The target is a nuclear transport factor 2 family protein from Pseudomonas.

Target sequence: MKKPNPCPKAISRYVKGWTRRDAELLASAFSRKGIYVDSPHPMLDRKSLPAFLRNVSWRNFPDMTFDTLGIYGDGQRFTWEWVMHVTGSGVIAGSENKKIAVPGVDLLEMKGNKIRRAMTYFDRKALWDAVLS

Starting nanobody, numbered sequentially along the chain: QVQLVESGGGVVQAGGSLRLSCAASGSISSDSPMAWYRQAPGNVRRLVAAISSDSSRTNYEDSVRGRFTISRDNAENTVSLQMNSLKPEDTAIYYCNVFELAIKTGTVIESWGQGTQVTVSS

The two are predicted to dock like this:
Amino acid sequence: MKKPNPCPKAISRYVKGWTRRDAELLASAFSRKGIYVDSPHPMLDRKSLPAFLRNVSWRNFPDMTFDTLGIYGDGQRFTWEWVMHVTGSGVIAGSENKKIAVPGVDLLEMKGNKIRRAMTYFDRKALWDAVLS
Amino acid sequence: QVQLVESGGGVVQAGGSLRLSCAASGSISSDSPMAWYRQAPGNVRRLVAAISSDSSRTNYEDSVRGRFTISRDNAENTVSLQMNSLKPEDTAIYYCNVFELAIKTGTVIESWGQGTQVTVSS
Repeated sequence: MKKPNPCPKAISRYVKGWTRRDAELLASAFSRKGIYVDSPHPMLDRKSLPAFLRNVSWRNFPDMTFDTLGIYGDGQRFTWEWVMHVTGSGVIAGSENKKIAVPGVDLLEMKGNKIRRAMTYFDRKALWDAVLS
Repeated sequence: QVQLVESGGGVVQAGGSLRLSCAASGSISSDSPMAWYRQAPGNVRRLVAAISSDSSRTNYEDSVRGRFTISRDNAENTVSLQMNSLKPEDTAIYYCNVFELAIKTGTVIESWGQGTQVTVSS
């Protein structure tokens, strides 16, 4: 039986960086000019991403973590399918102390063995139904 | 880019009613919640009511529950606030809001209207 092609190390570092809230590990997955996009927020480059995650994102959601449902790809483009878990806070009105689970995906474009662009998409209806329940 | 325009404000006697309306134009996700906030003089802007994209979920601030009703018409891109049994303490500028989340950056991106004044005289 042929073994499946291994997931690139950069994608493993990216997923672990998000799951463990390890900003430096996550940034190390990107190429030097790599970018992260989570619309509608403006894009973040590799240099700005760690400080933004530590000082804004994980300050707002200090228990943010992910279950991986799958990683799929062809060597140049990959999809990370996930469920994000957070505890709600005052940042999202009405969500205080709610346990929120939101399915989503990241689209990952490679340049060599590093991520050139990562783009996040999520089930917005699932989010807001949980928040407003 | 979303633009929000509120209407329906005015001066009304205590016990009266007003209906606020907010028209949204531009690129708005059909799954974004919409809300009304109000700001009384000298106070911070506070949530009054919110409604989910399919209207199946609503949330009301306690002081307006039972008196105010939020509703939404996605075909017209509008959100409305029916305000009954108005009290002088309901006097405020009322703002329409649509908010979106950049989920992993953990930031809320909000669009606001210019506001409409509601004045309730005793």

All structures and binding outcomes here are computed predictions, not laboratory measurements.

## Step 1

Problem: What do the binder edits E100D and T105L, both in CDR3, do?

Solution: The modelled interface improves. D100 retains the salt bridge to target R124 and adds contact with target P40. L105 gives up a side-chain hydrogen bond to target D38 but reaches target L44, and leucine plausibly suits the nearby aromatic rings. Either edit may be responsible, and both enter the parent sequence.

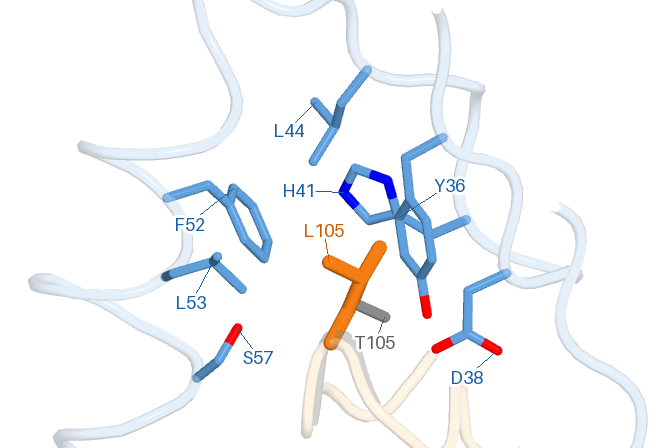
T105L, old side chain gray and new orange, with target Y36, D38, H41, L44 and F52 in blue. Here and below, any dashes link polar atoms that lie close in one sampled model; a bond that most other predictions lack is treated as absent in the text.

## Step 2

Problem: What follows from L105G and I109L in CDR3?

Solution: The modelled interface deteriorates sharply. The binder shifts, position 105 loses its packing and its backbone hydrogen bonds to target D38 and S57, and position 109 leaves target P40. Glycine probably empties the leucine's niche and loosens the loop.

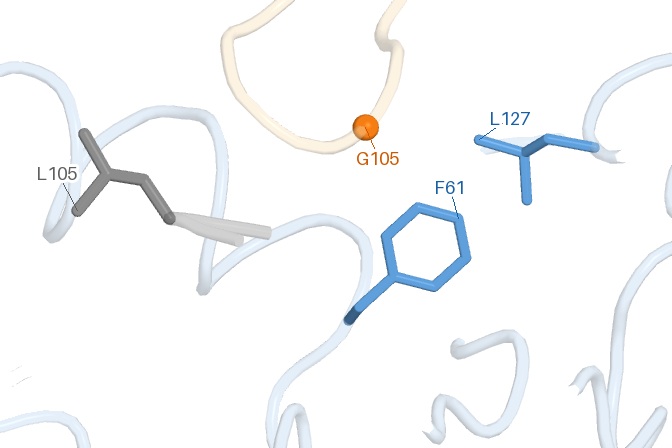
L105G near target F61 and L127, with the old binder overlaid on the new pose.

## Step 3

Problem: How does S52V in CDR2 fare with I103D and T107F in CDR3?

Solution: The modelled interface deteriorates severely, leaving no reliable pose. The parent's I103 lies against target M84, F122 and L127, where burying a charge is probably costly, though the other edits may contribute.

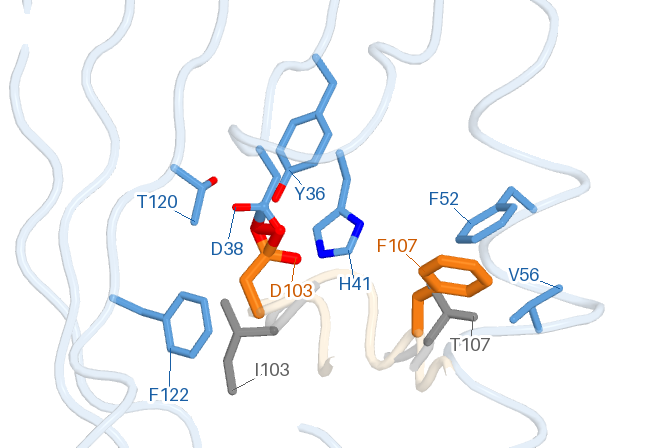
I103D and T107F with target D38, H41, F52 and F122.

## Step 4

Problem: What about P33N in CDR1 with S52N and R57I in CDR2?

Solution: The modelled interface deteriorates. N33 still touches target W128, and N52 gains a hydrogen bond to target D129, but I57 cannot keep arginine's salt bridge to that aspartate. Binder D31 also loses its bridge to target R124. No single cause stands out.

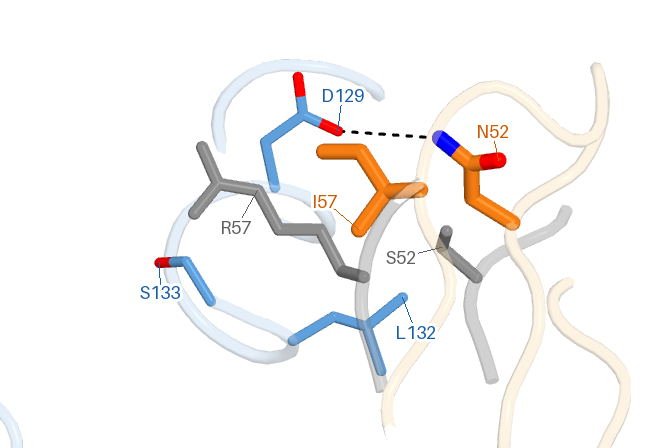
R57I and S52N beside target D129, L132 and S133.

## Step 5

Problem: What happens with S55G in CDR2 and K104S in CDR3?

Solution: The modelled interface deteriorates so far that the binder cannot be placed confidently. S55 has no stable contact to lose, whereas K104 reaches among target W18, F66 and W82 to pair with target D106. Serine presumably lacks the necessary length and charge.

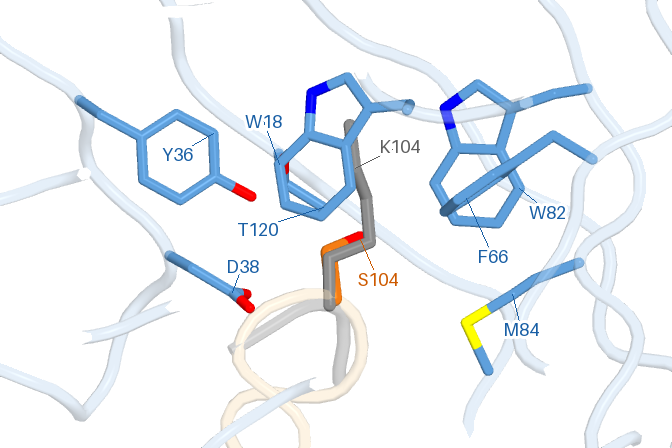
K104S among target W18, F66, W82 and T120.

## Step 6

Problem: Where does S29D in CDR1 lead when joined by D100Y and L105G?

Solution: The modelled interface deteriorates greatly, and no dependable pose emerges. The parent's S29 and D100 both make polar contacts with target R124. Disturbing these while removing the leucine side chain may undermine both sites at once.

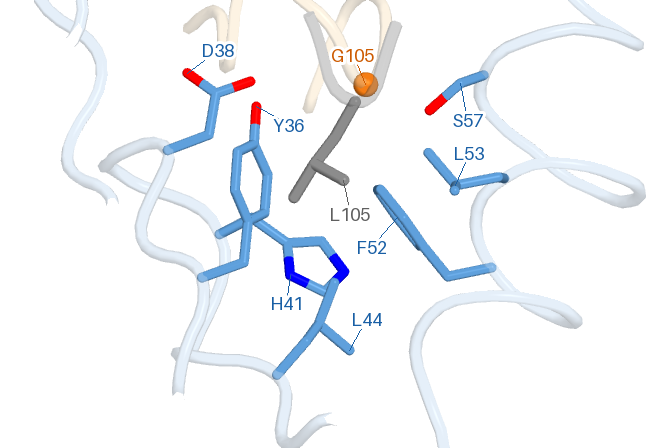
L105G with target Y36, H41, L44 and F52.

## Step 7

Problem: What if K104S accompanies L105T?

Solution: The modelled interface deteriorates steeply. Neither new residue holds a lasting contact with the target. Since T105 sits against the target in the starting design, losing the lysine is the likelier cause.

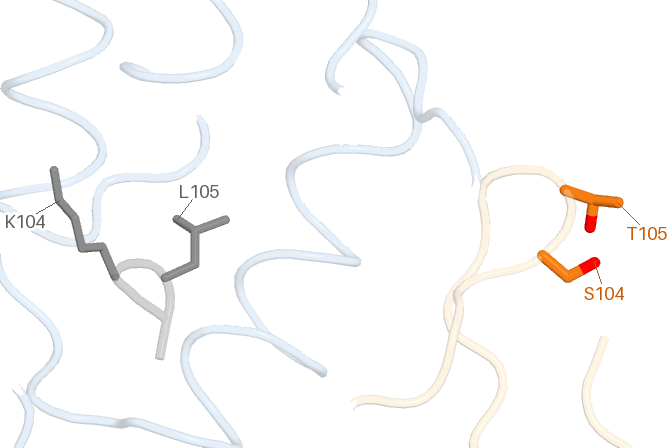
L105T and K104S, with the old binder overlaid on the new pose.

## Step 8

Problem: How do I51F in CDR2 and A102Y and L105N in CDR3 work out?

Solution: The modelled interface deteriorates badly, and the binder's placement becomes uncertain. Tyrosine may be too bulky where A102 meets target D38, and asparagine too polar for target L44 and F52.

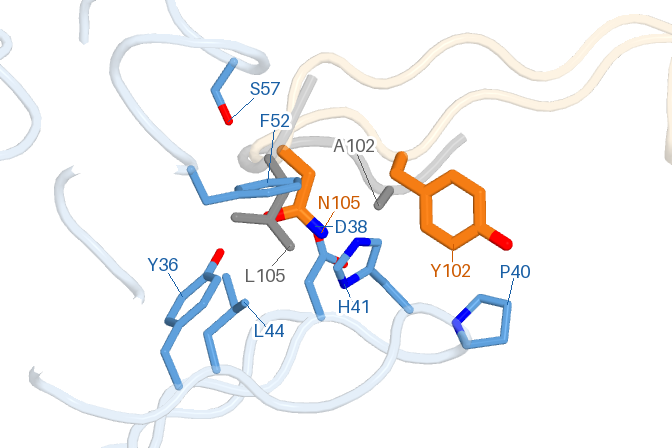
L105N and A102Y with target D38, P40, H41, L44 and F52.

## Step 9

Problem: What comes of P33I, S55G and L105T?

Solution: The modelled interface deteriorates. I33 maintains contact with target W128, while T105 regains its side-chain hydrogen bond to target D38 but falls short of target L44. Binder D54 loses its salt bridge to target K125, perhaps because the adjacent glycine loosens CDR2.

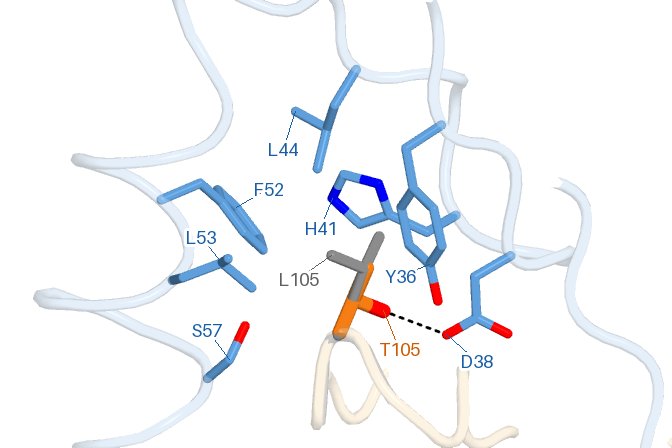
L105T with target Y36, D38, H41, L44 and F52.

## Step 10

Problem: What is the effect of P33I, D100P and K104P?

Solution: The modelled interface deteriorates drastically, with no trustworthy pose. Prolines cannot form the salt bridges to target R124 and D106, and they probably distort the CDR3 backbone where it bonds to target D38.

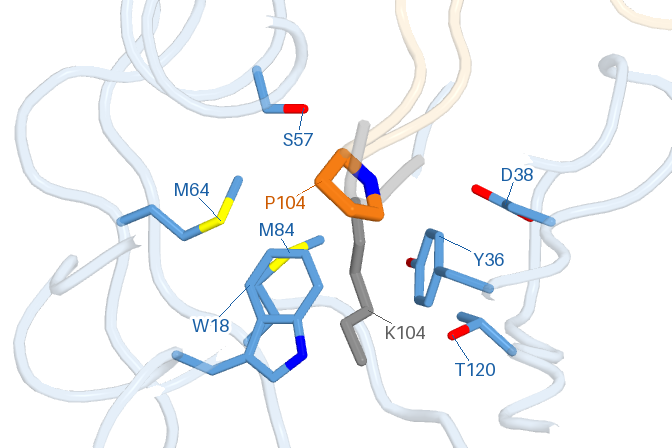
K104P with target W18, Y36, D38 and T120.

## Step 11

Problem: How do S29D and L105G behave with binder D100 left intact?

Solution: The modelled interface again deteriorates sharply. In a shifted pose, D29 has no stable contact, and G105 abandons the leucine's niche for a backbone hydrogen bond to target R124. The resemblance to step 2 suggests that the glycine is responsible.

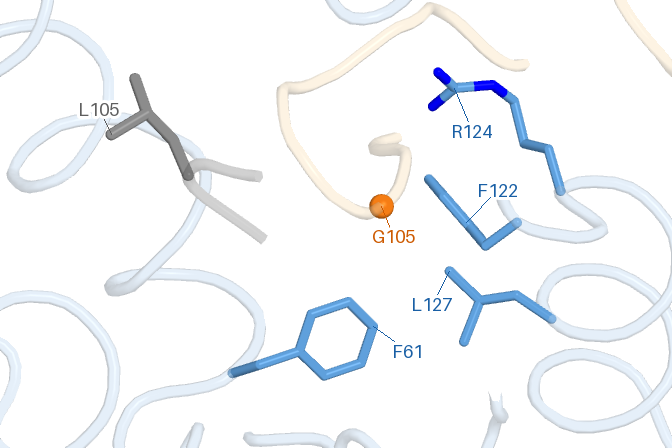
L105G near target F61, F122, R124 and L127, with the old binder overlaid on the new pose.

## Step 12

Problem: What do T58M in CDR2 and G106Y in CDR3 bring?

Solution: The modelled interface deteriorates. Position 58 still only grazes target L132. Y106 gains packing against target F61, M64, M84, V86 and I92 but loses glycine's backbone hydrogen bond to target N60. That bond, or glycine's flexibility, may matter more than extra hydrophobic contact.

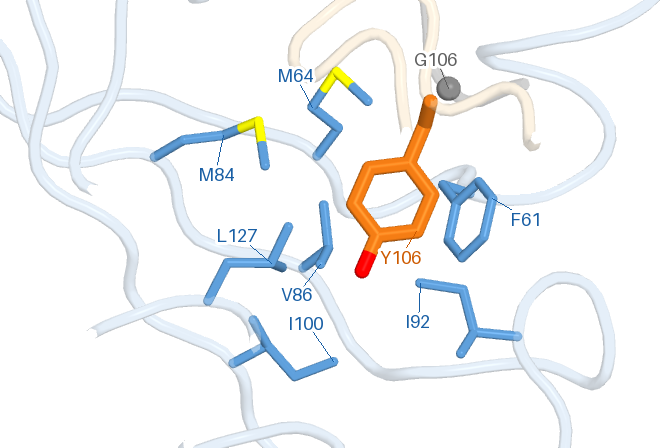
G106Y among target F61, M64, M84, V86 and I92.

## Step 13

Problem: What if K104R is paired with L105T?

Solution: The modelled interface is essentially unchanged, and the parent sequence stays. R104 preserves the salt bridge to target D106 and packing with target W18 and F66, while T105 hydrogen-bonds to target D38. Step 7 differs only by serine at 104, so a long, positive side chain appears to anchor the loop.

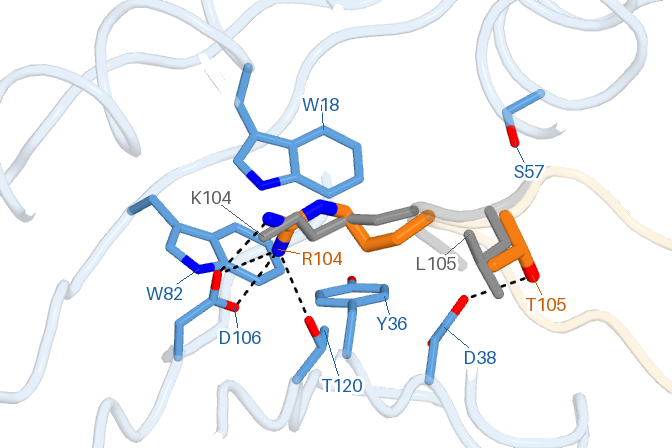
K104R and L105T with target W18, D38, D106 and T120.

## Step 14

Problem: How does the binder respond to S32Y in CDR1, plus I51L and K104V?

Solution: The modelled interface deteriorates heavily, without a convincing pose. The parent's S32 and I51 hardly reach the target, so suspicion falls on valine, which is hydrophobic but cannot pair with target D106.

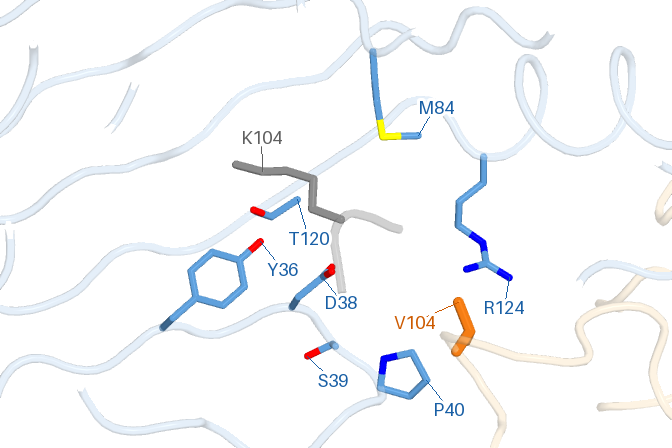
K104V near target Y36, D38, M84 and T120, with the variant overlaid on the earlier pose.

## Step 15

Problem: What results from D31W in CDR1 with I51F and S56H in CDR2?

Solution: The modelled interface deteriorates severely. W31 merely brushes target R124, the aspartate's salt-bridge partner, and neither F51 nor H56 engages the target. Binder D54 also loses its bridge to target K125, suggesting a poorer match to this positive patch.

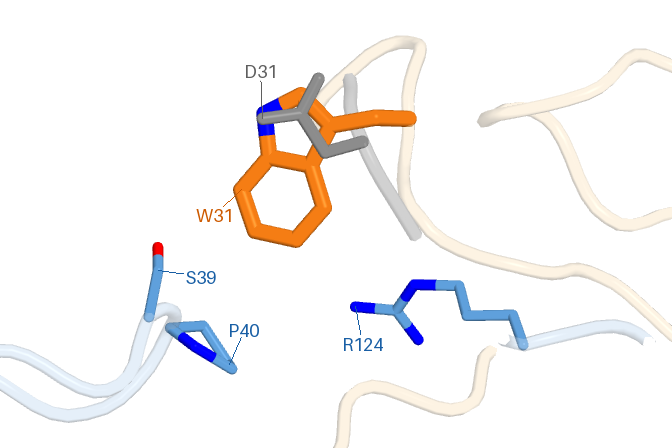
D31W near target S39, P40 and R124, with the old binder overlaid on the new pose.

## Step 16

Problem: What happens with S29P, D100Y and L105T?

Solution: The modelled interface deteriorates greatly. Target R124 loses both the hydrogen bond from binder position 29 and the salt bridge from position 100, and T105 misses target L44. Because L105T also occurs in milder outcomes, the lost charge pairing is a plausible cause.

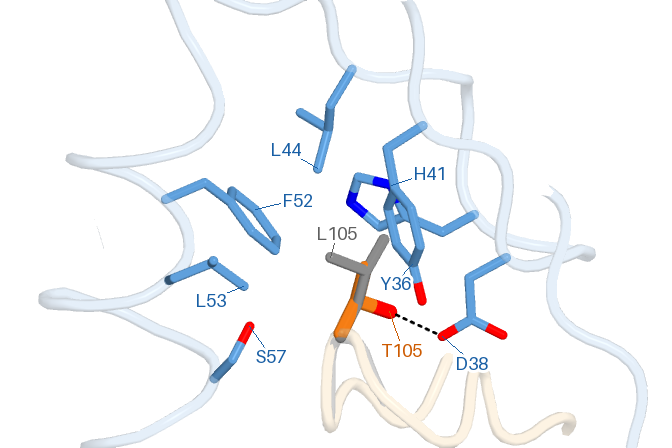
L105T beside target Y36, D38, H41, L44 and F52.

## Step 17

Problem: What do S29P and R57I do alongside F99Q in CDR3?

Solution: The modelled interface improves, and all three edits join the parent sequence. Q99 stays against target W128 and adds a hydrogen bond to the backbone of target A93. I57 keeps its packing with target D129 and L132 without the salt bridge, while P29 only skims target R124. Since S29P and R57I also appear in poorer variants, F99Q is a tempting explanation, but no variant isolates it.

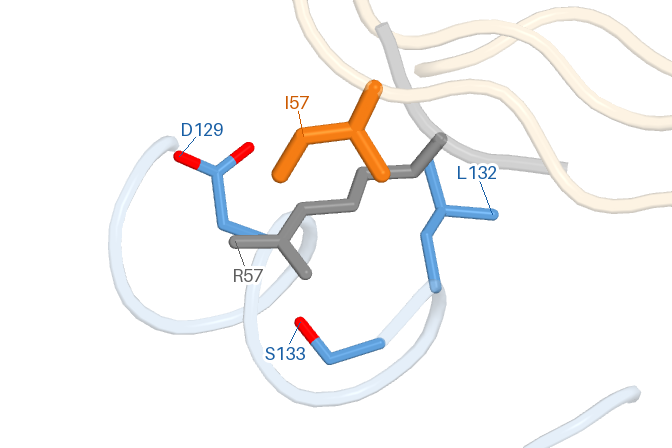
R57I beside target D129, L132 and S133.

## What the predictions favor

The best design carries S29P, R57I, F99Q, E100D and T105L. Its modelled interface improves greatly on the start, although it is predicted with only moderate confidence.

Final sequence: QVQLVESGGGVVQAGGSLRLSCAASGSIPSDSPMAWYRQAPGNVRRLVAAISSDSSITNYEDSVRGRFTISRDNAENTVSLQMNSLKPEDTAIYYCNVQDLAIKLGTVIESWGQGTQVTVSS

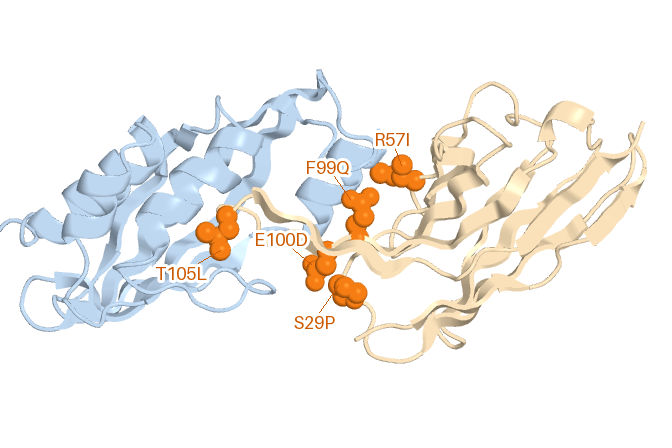
The final complex, with the target pale blue, the binder pale orange and side chains that differ from the start as orange spheres.

The predictions favor a binder anchored by CDR3. Position 104 needs a long, positive side chain, lysine or arginine, that passes aromatic residues to reach target D106. Hydrophobic neighbors flank it: I103 against target M84, F122 and L127, and L105 against target Y36, L44 and F52, where threonine also fits. The backbone of this stretch bonds to target D38, and the favored designs keep small residues at 102 and 106.

Around this anchor, the predictions favor acidic residues at binder 31, 54 and 100, facing target R124 and K125, although the best design does without D31's salt bridge. Binder P33, I57 and Q99 cover target W128 and L132, with glutamine also offering a hydrogen bond.

The clearest things to avoid are short or uncharged residues at binder 104 and glycine at 105. Charge at 103, loss of the acid at 100 and bulky rings at 31, 102 or 106 also look unfavorable, though each is seen only alongside other edits.